Researcher: A phenylalanine on a strand, with prolines and basic side chains nearby, marks this site on bacterial small ribosomal subunit protein bS16.

The target sequence is MTVRIRLRKTGAKKRPMYRIVVADSRAPRDGNKIDVLGFFNPIVNPPEIKLDTIKFDEWVKKGAQPTPTVKALLKQVKKSEKEATEQ

The starting minibinder, 93 residues long, is GKKLYHVIQITALEKEKDRIRKILKKELKRYGFDLSKVDFNPRIKKFGGLSFFNYRLSDSVSEKEYDIISDILDDIDEKYDLPVFLAELNENQ

Predicted structure:
């Protein structure tokens, strides 16, 4: 079973938002998801990201494969967390 | 003041610019959509390691065409694992 961490589109027709989900790569994209790790709202300024990095890291340790887009979001989240604690 | 306009927004790495333009053109053409209604010179907004590629839609796009585009973009998202959607923006976004 190949488990992926990917963006899943949600929200209203003109108010798009993405959930960051853990899903089986063989399942339909509209089908069952295994877990929800957060969300990404690209149309607000600045863009809004919420990601449970603890759950994310646990899934990756279990072999989950994040997409390139999700990897880039994680980098942004960890950078923002680091800047907030260091001042 | 503010005037609303519509875009097809794709979120991807900047190095994917040419690839995502080709995918968008190919799929819109395959479904018979009039490519002249899309500005394929996107406005690009960066967010960390990602870029938002905003392809502006002509004001002549009807609500029926809007629904057709929405279905095409859902197919693109599924087929290419590519975050893409229709968005309504004001001129300051």
């Amino acid at each position: 079973m190949t488990v992926r961490i990917r963006l899943r589109k949600t929200g209203a027709k003109k108010r798009p938002m993405y959930r960051i989900v853990v899903a089986d790569s063989r399942a339909p994209r509209d089908g069952n998801k295994i877990d929800v790790l957060g969300f990404f709202n690209p149309i607000v300024n600045p863009p809004e990201i919420k990601l449970d990095t603890i759950k994310f890291d646990e899934w990756v340790k279990k072999g989950a494969q994040p997409t390139p887009t999700v990897k880039a979001l994680l980098k942004q989240v960890k950078k923002s967390e680091k800047e907030a604690t260091e001042q | 003041g503010k005037k609303l306009y519509h875009v097809i927004q794709i979120t991807a790495l900047e190095k994917e610019k040419d690839r995502i333009r080709k995918i968008l053109k190919k799929e819109l053409k395959r479904y018979g959509f009039d490519l002249s209604k899309v500005d394929f010179n996107p406005r690009i907004k960066k967010f960390g390691g990602l870029s938002f590629f905003n392809y502006r839609l002509s004001d002549s796009v009807s609500e029926k065409e809007y629904d057709i585009i929405s279905d095409i973009l859902d197919d693109i998202d599924e087929k290419y694992d590519l975050p893409v959607f229709l968005a309504e923006l004001n001129e300051n976004q």

How do they meet?

Modeller: Structures and binding changes alike are computed from a prediction of each variant's interface, not measured. That phenylalanine, target Phe40, lies against binder Thr11 and Phe52. Binder Phe47 and Leu50 reach a target helix, while the backbone of the binder's fourth strand hydrogen-bonds to target Lys9 and Tyr18. Acidic residues on the binder's second helix face target Lys9, Lys13 and Arg29.

Researcher: Each round builds on the best design so far, the parent sequence. What does p.Phe52Ile+p.Phe85Gly do?

Modeller: Predicted binding is much stronger, and both mutations carry forward. On the third strand, Ile52 keeps target Pro42 and Pro47 but leaves Phe40. On the fourth, Gly85 gives up a ring that lay against target Pro16, Tyr18, Pro42 and Ile43, and only grazes Lys9 and Tyr18. Binder Gln9 and Lys45 now reach target Pro42, so removing bulk may let the surfaces settle together. This round cannot divide the credit.

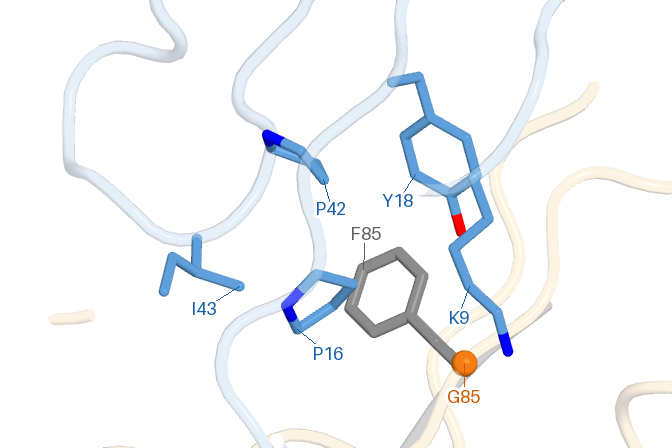
The p.Phe85Gly site, with the old side chain gray, the new residue orange, and target Lys9, Pro16, Tyr18, Pro42 and Ile43 blue. Each close-up shows one of several predicted models, with close polar atoms joined by dashes; the text follows the consensus of the predictions, so the two can differ.

Researcher: And p.Gly48Gln+p.Gln93Trp, both in loops?

Modeller: The pair makes predicted binding much weaker. Gln48 gains fuller contact with target Gln76, but Trp93 loses the hydrogen bond to the backbone of target Ile43 and finds no lasting partner. Binder Lys45 and Phe47 also let go of target Pro42 and Leu73, respectively. Either the lost bond or the loss of glycine's flexibility could be responsible.

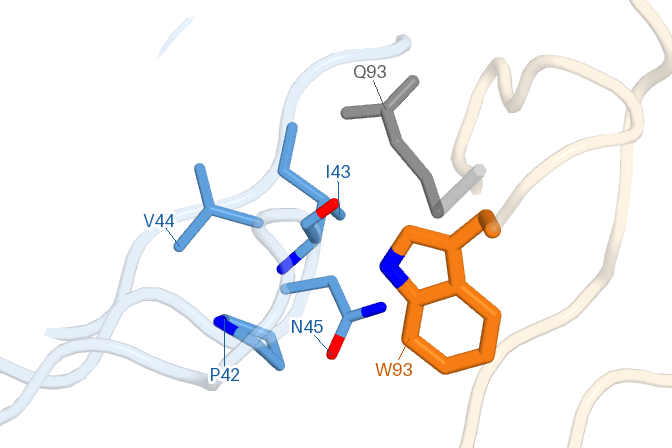
Binder p.Gln93Trp beside target Pro42, Ile43, Val44 and Asn45.

Researcher: What about p.Glu63Tyr+p.Glu88Trp?

Modeller: Binding is predicted to be far weaker. Glu63, on the second helix, forms salt bridges with target Lys13 and Lys14, whereas tyrosine holds neither. On the fourth strand, Trp88 retains both the backbone hydrogen bond and the packing with target Lys14. That points toward lost charge pairing, although neither mutation is tested alone.

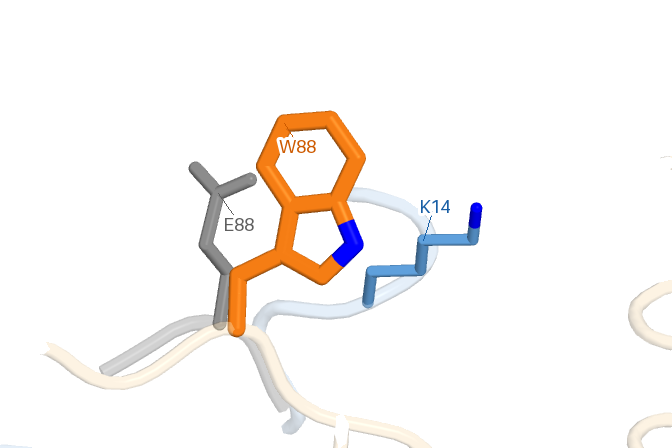
Binder p.Glu88Trp with target Lys14.

Researcher: How does p.His6Pro+p.Tyr66Leu fare?

Modeller: It weakens predicted binding. His6 on the first strand and Tyr66 on the second helix both rest against target Lys14; proline loses that contact and leucine scarcely makes it. Proline also lacks a backbone amide hydrogen, so it may disturb the binder's sheet.

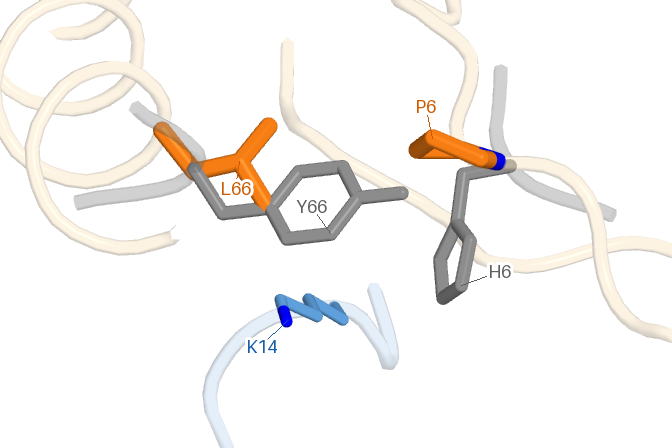
Binder p.His6Pro+p.Tyr66Leu around target Lys14.

Researcher: What happens with p.Gly85Glu+p.Ala87Trp on the fourth strand?

Modeller: Predicted binding is much weaker, and the binder cannot be placed reliably. In the parent sequence, Gly85 sits near target Lys9 and Tyr18, and Ala87 touches target Pro16. Large side chains may not fit where this strand runs so close, but there are no trustworthy new contacts to confirm it.

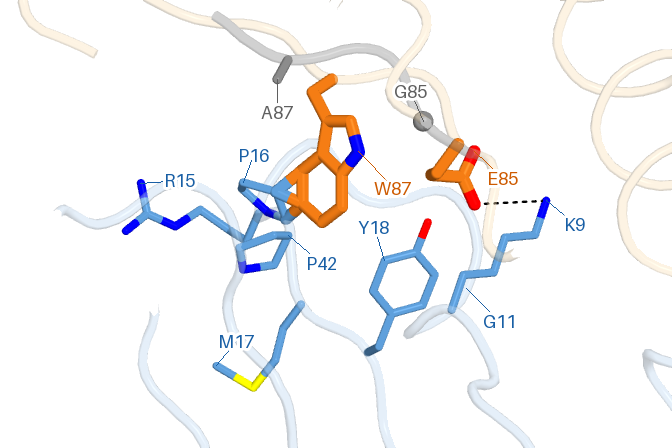
Binder p.Gly85Glu+p.Ala87Trp among target residues including Lys9, Pro16, Tyr18 and Pro42.

Researcher: And p.Ile52Glu alone?

Modeller: Far weaker binding is predicted, again with no dependable arrangement of the complex. Isoleucine covers target Pro42 and Pro47. Their nonpolar rings offer a carboxylate nothing in exchange for shedding its water, which probably explains the penalty.

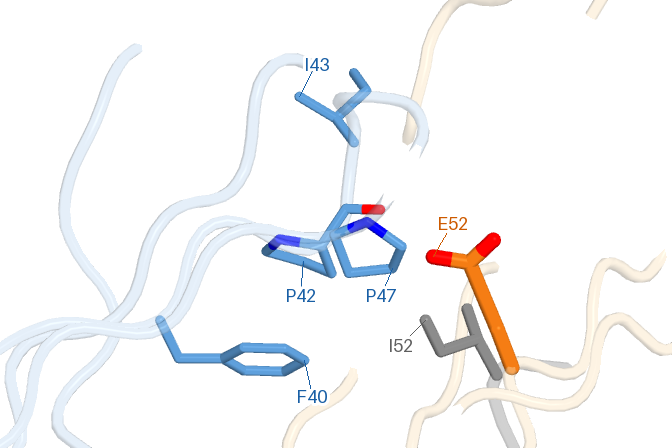
Binder p.Ile52Glu with target Phe40, Pro42, Ile43 and Pro47.

Researcher: What comes of p.Leu13Ala+p.Lys45Leu?

Modeller: Modelled binding is weaker. Lys45, on the second strand, donates hydrogen bonds to the backbone of target Pro42 and Val44, which a leucine side chain cannot do. The loop mutation to Ala13 also removes a faint contact with target Pro68 and Ala72. The lysine looks like the greater loss, though that is an inference.

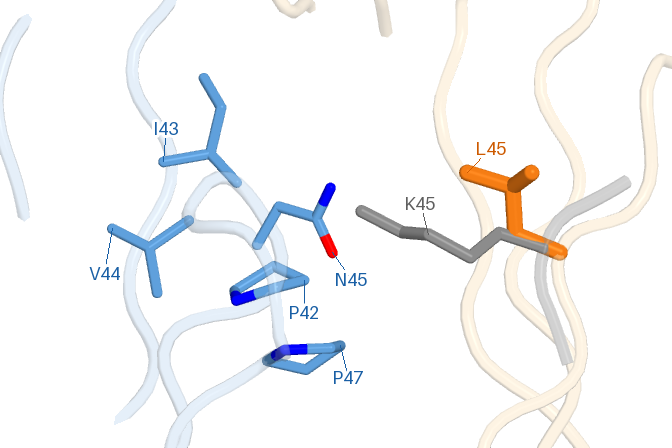
Binder p.Lys45Leu by the target loop containing Pro42, Val44 and Asn45.

Researcher: What does p.Asp77Leu do on the second helix?

Modeller: It gives weaker predicted binding. Aspartate lies against target Arg29 and forms a salt bridge with it, while leucine merely brushes target Leu7 and Lys9. An acid seems better suited to this basic patch.

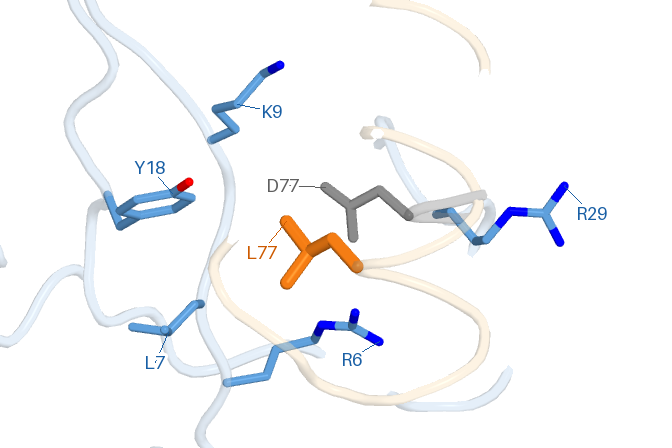
Binder p.Asp77Leu near target Arg6, Leu7, Lys9, Tyr18 and Arg29.

Researcher: And p.Phe47His on the second strand?

Modeller: The prediction is weaker binding. Phenylalanine spans target Phe40, Pro47, Ile49, Leu73 and Gln76, but histidine keeps only Pro47 and Ile49. The smaller, more polar ring apparently cannot bridge this mostly hydrophobic surface from strand to helix.

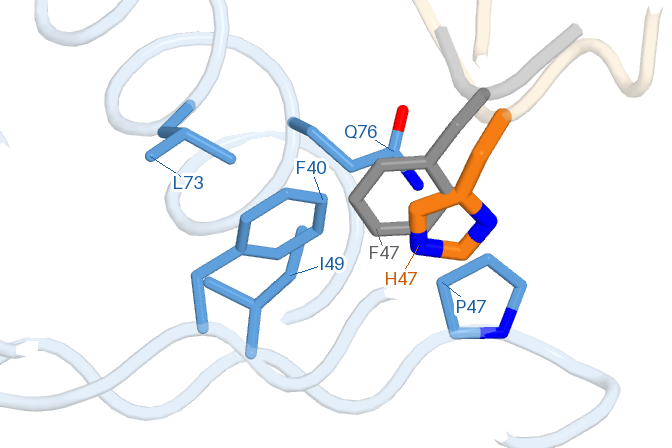
Binder p.Phe47His among target Phe40, Pro47, Ile49, Leu73 and Gln76.

Researcher: How about p.Val84Ala on the fourth strand?

Modeller: Predicted binding is stronger, so Ala84 joins the parent sequence. Valine and alanine make the same backbone hydrogen bonds to target Lys9 and Tyr18, and the contacts leave the gain unexplained.

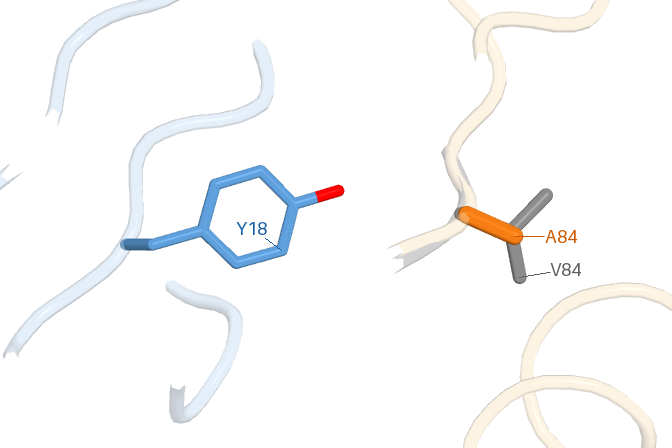
Binder p.Val84Ala next to target Tyr18.

Researcher: What follows from p.Asp77Glu+p.Glu78Asp?

Modeller: Predicted binding is about the same, and the parent sequence stays. Asp77 now only skims target Arg29, and the longer Glu77 hydrogen-bonds to the backbone of target Lys9 instead. Its helix neighbour at 78 touches Arg29 as either acid. With charge preserved, these changes in length appear tolerable.

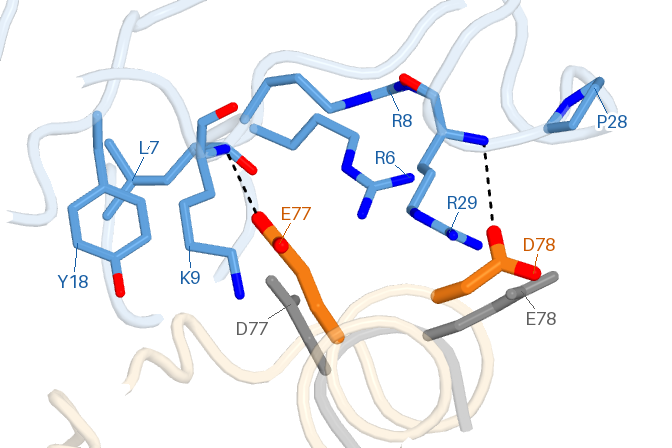
Binder p.Asp77Glu+p.Glu78Asp facing target residues including Arg6, Lys9 and Arg29.

Researcher: And p.His6Trp?

Modeller: Binding comes out weaker in the prediction. Tryptophan still touches target Lys14, but binder Glu63, Tyr66 and Leu86 all lose their hold on that lysine. The larger ring may displace it from its other partners.

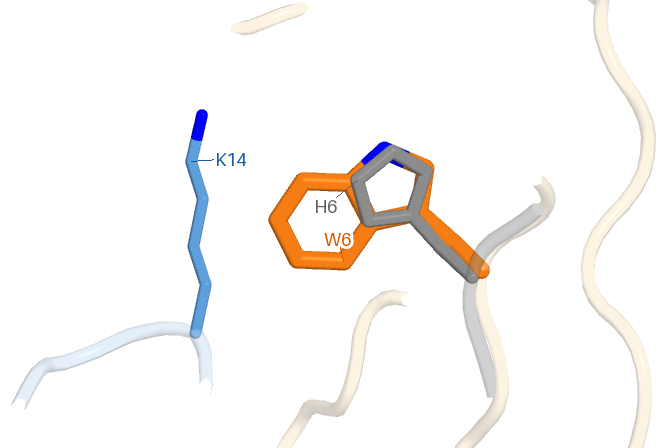
Binder p.His6Trp beside target Lys14.

Researcher: What about p.Asp77Glu+p.Leu86Glu?

Modeller: Computed binding is essentially unchanged, and neither mutation is kept. Glu77 again reaches the backbone of target Lys9. On the fourth strand, Glu86 lies against target Lys14 as leucine does, without forming a salt bridge, while binder Tyr66 loses that lysine. Opposite charges in contact need not bring a gain.

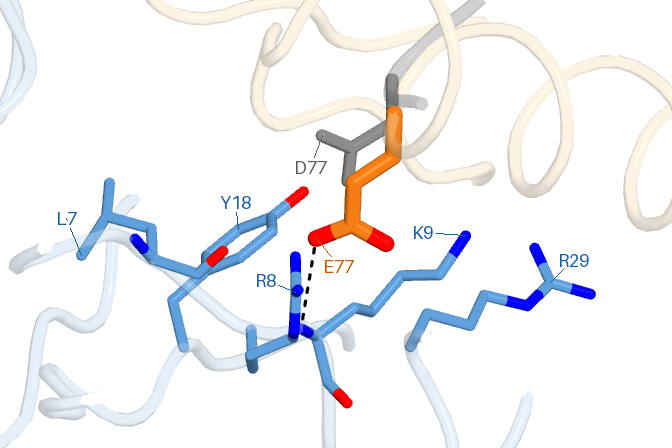
Binder p.Asp77Glu with target Leu7, Arg8, Lys9, Tyr18 and Arg29.

Researcher: What does the reversion p.Ile52Phe do?

Modeller: It makes predicted binding much weaker. Phenylalanine regains target Phe40 and keeps Pro42 and Pro47, yet binder Gln9 loses target Pro42, and binder Lys45 loses its bonds to the target backbone. The ring may hold that loop away from its other partners. This isolates position 52: in this background isoleucine is clearly preferred, despite touching less of the target itself.

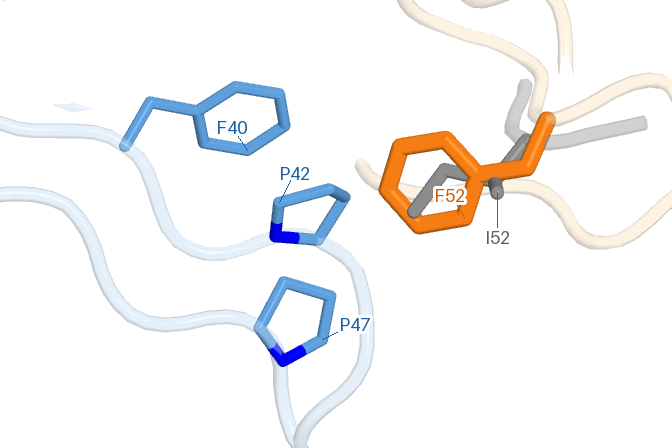
Binder p.Ile52Phe with target Phe40, Pro42 and Pro47.

Researcher: How does p.Thr11Leu+p.Leu86Phe fare?

Modeller: Stronger binding is predicted, and both mutations enter the parent sequence. On the first strand, Leu11 keeps target Phe40 and adds Tyr18, while Phe86 takes over leucine's contact with target Lys14. Binder Leu50 gains target Phe40, and the backbone of binder Gly48 bonds to target Gln76, though binder His6, Lys45 and Ile52 each lose a contact. Leucine plausibly suits the aromatic patch better than polar threonine, but Phe86 may contribute too.

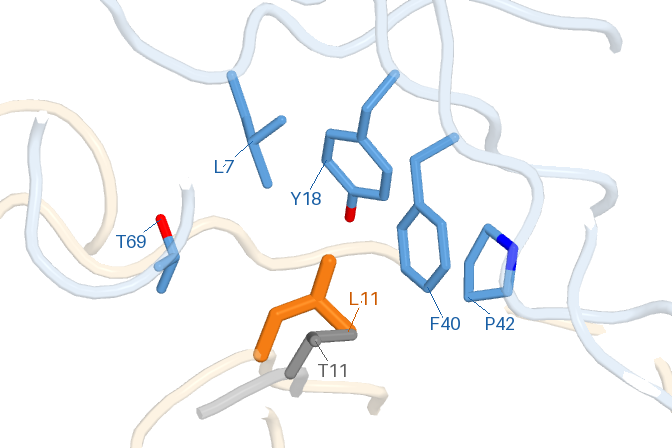
Binder p.Thr11Leu among target Leu7, Tyr18, Phe40, Pro42 and Thr69.

Researcher: And p.Pro83Asp+p.Phe86Leu?

Modeller: Together they weaken predicted binding. Pro83, in a loop, rests on target Leu7 and Tyr18; aspartate keeps Leu7 and hydrogen-bonds to target Thr69 but leaves Tyr18. Leu86 makes only glancing contact with target Lys14, Arg15 and Pro16. The new bond apparently does not repay the lost packing, and either mutation could bear the cost.

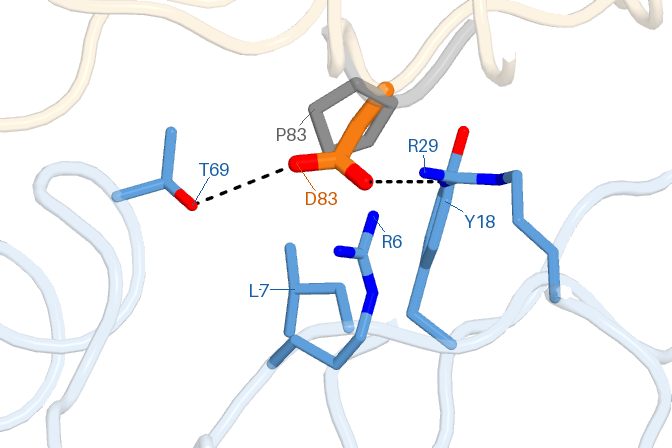
Binder p.Pro83Asp near target Arg6, Leu7, Tyr18, Arg29 and Thr69.

Researcher: What does p.Asp74Glu do on the second helix?

Modeller: Predicted binding holds about level, and Asp74 stays. Glutamate loses the salt bridge with target Lys9 and finds no stable replacement, while binder Leu13 gains target Pro68. That particular bridge may matter little, or shifts elsewhere may offset its loss.

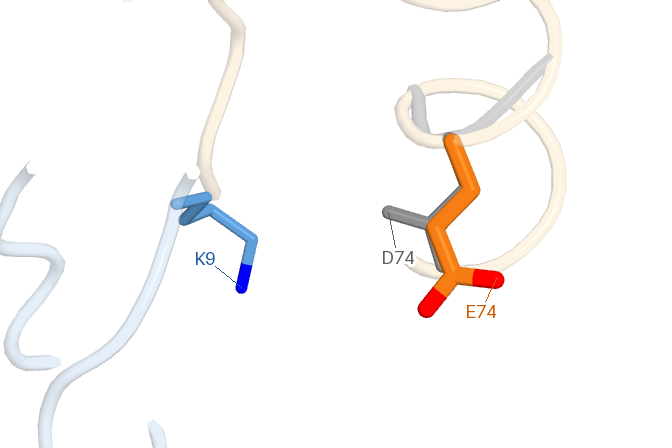
Binder p.Asp74Glu with target Lys9.

Researcher: Which design ranks best overall?

Modeller: The one carrying p.Thr11Leu+p.Phe52Ile+p.Val84Ala+p.Phe85Gly+p.Leu86Phe. Its predicted binding is much stronger than that of the starting design, and its interface is modelled with confidence.

Its sequence is GKKLYHVIQILALEKEKDRIRKILKKELKRYGFDLSKVDFNPRIKKFGGLSIFNYRLSDSVSEKEYDIISDILDDIDEKYDLPAGFAELNENQ

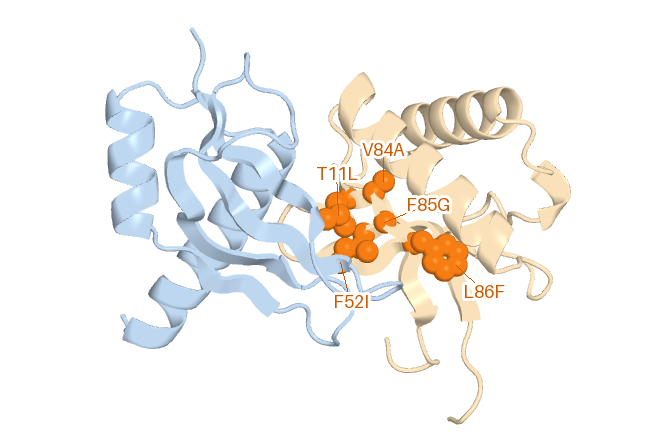
The whole final complex, with the target pale blue, the binder pale orange and side chains that differ from the start as orange spheres.

Researcher: What does this target want from a binder?

Modeller: The predictions favor a closely fitted hydrophobic centre over target Tyr18, Phe40, Pro42, Pro47 and Leu73, supplied by binder Leu11, Phe47, Leu50 and Ile52. Single mutations support phenylalanine over histidine at 47, and isoleucine over phenylalanine or glutamate at 52.

Along the binder's fourth strand, they favor backbone hydrogen bonds to target Lys9 and Lys14, with small residues at 84, 85 and 87. Only Ala84 is tested alone there; support for Gly85 and Ala87, as for Leu11, Pro83 and Phe86, comes from paired mutations. At the rim, they favor acids at binder 63 and 77, facing target Lys13, Lys14, Arg6 and Arg29, and probably side chains at 45 and 93 that can hydrogen-bond to the target backbone.

They disfavor charge in the hydrophobic centre, proline or tryptophan at binder 6, and bulk that makes its own contacts at the expense of its neighbours'.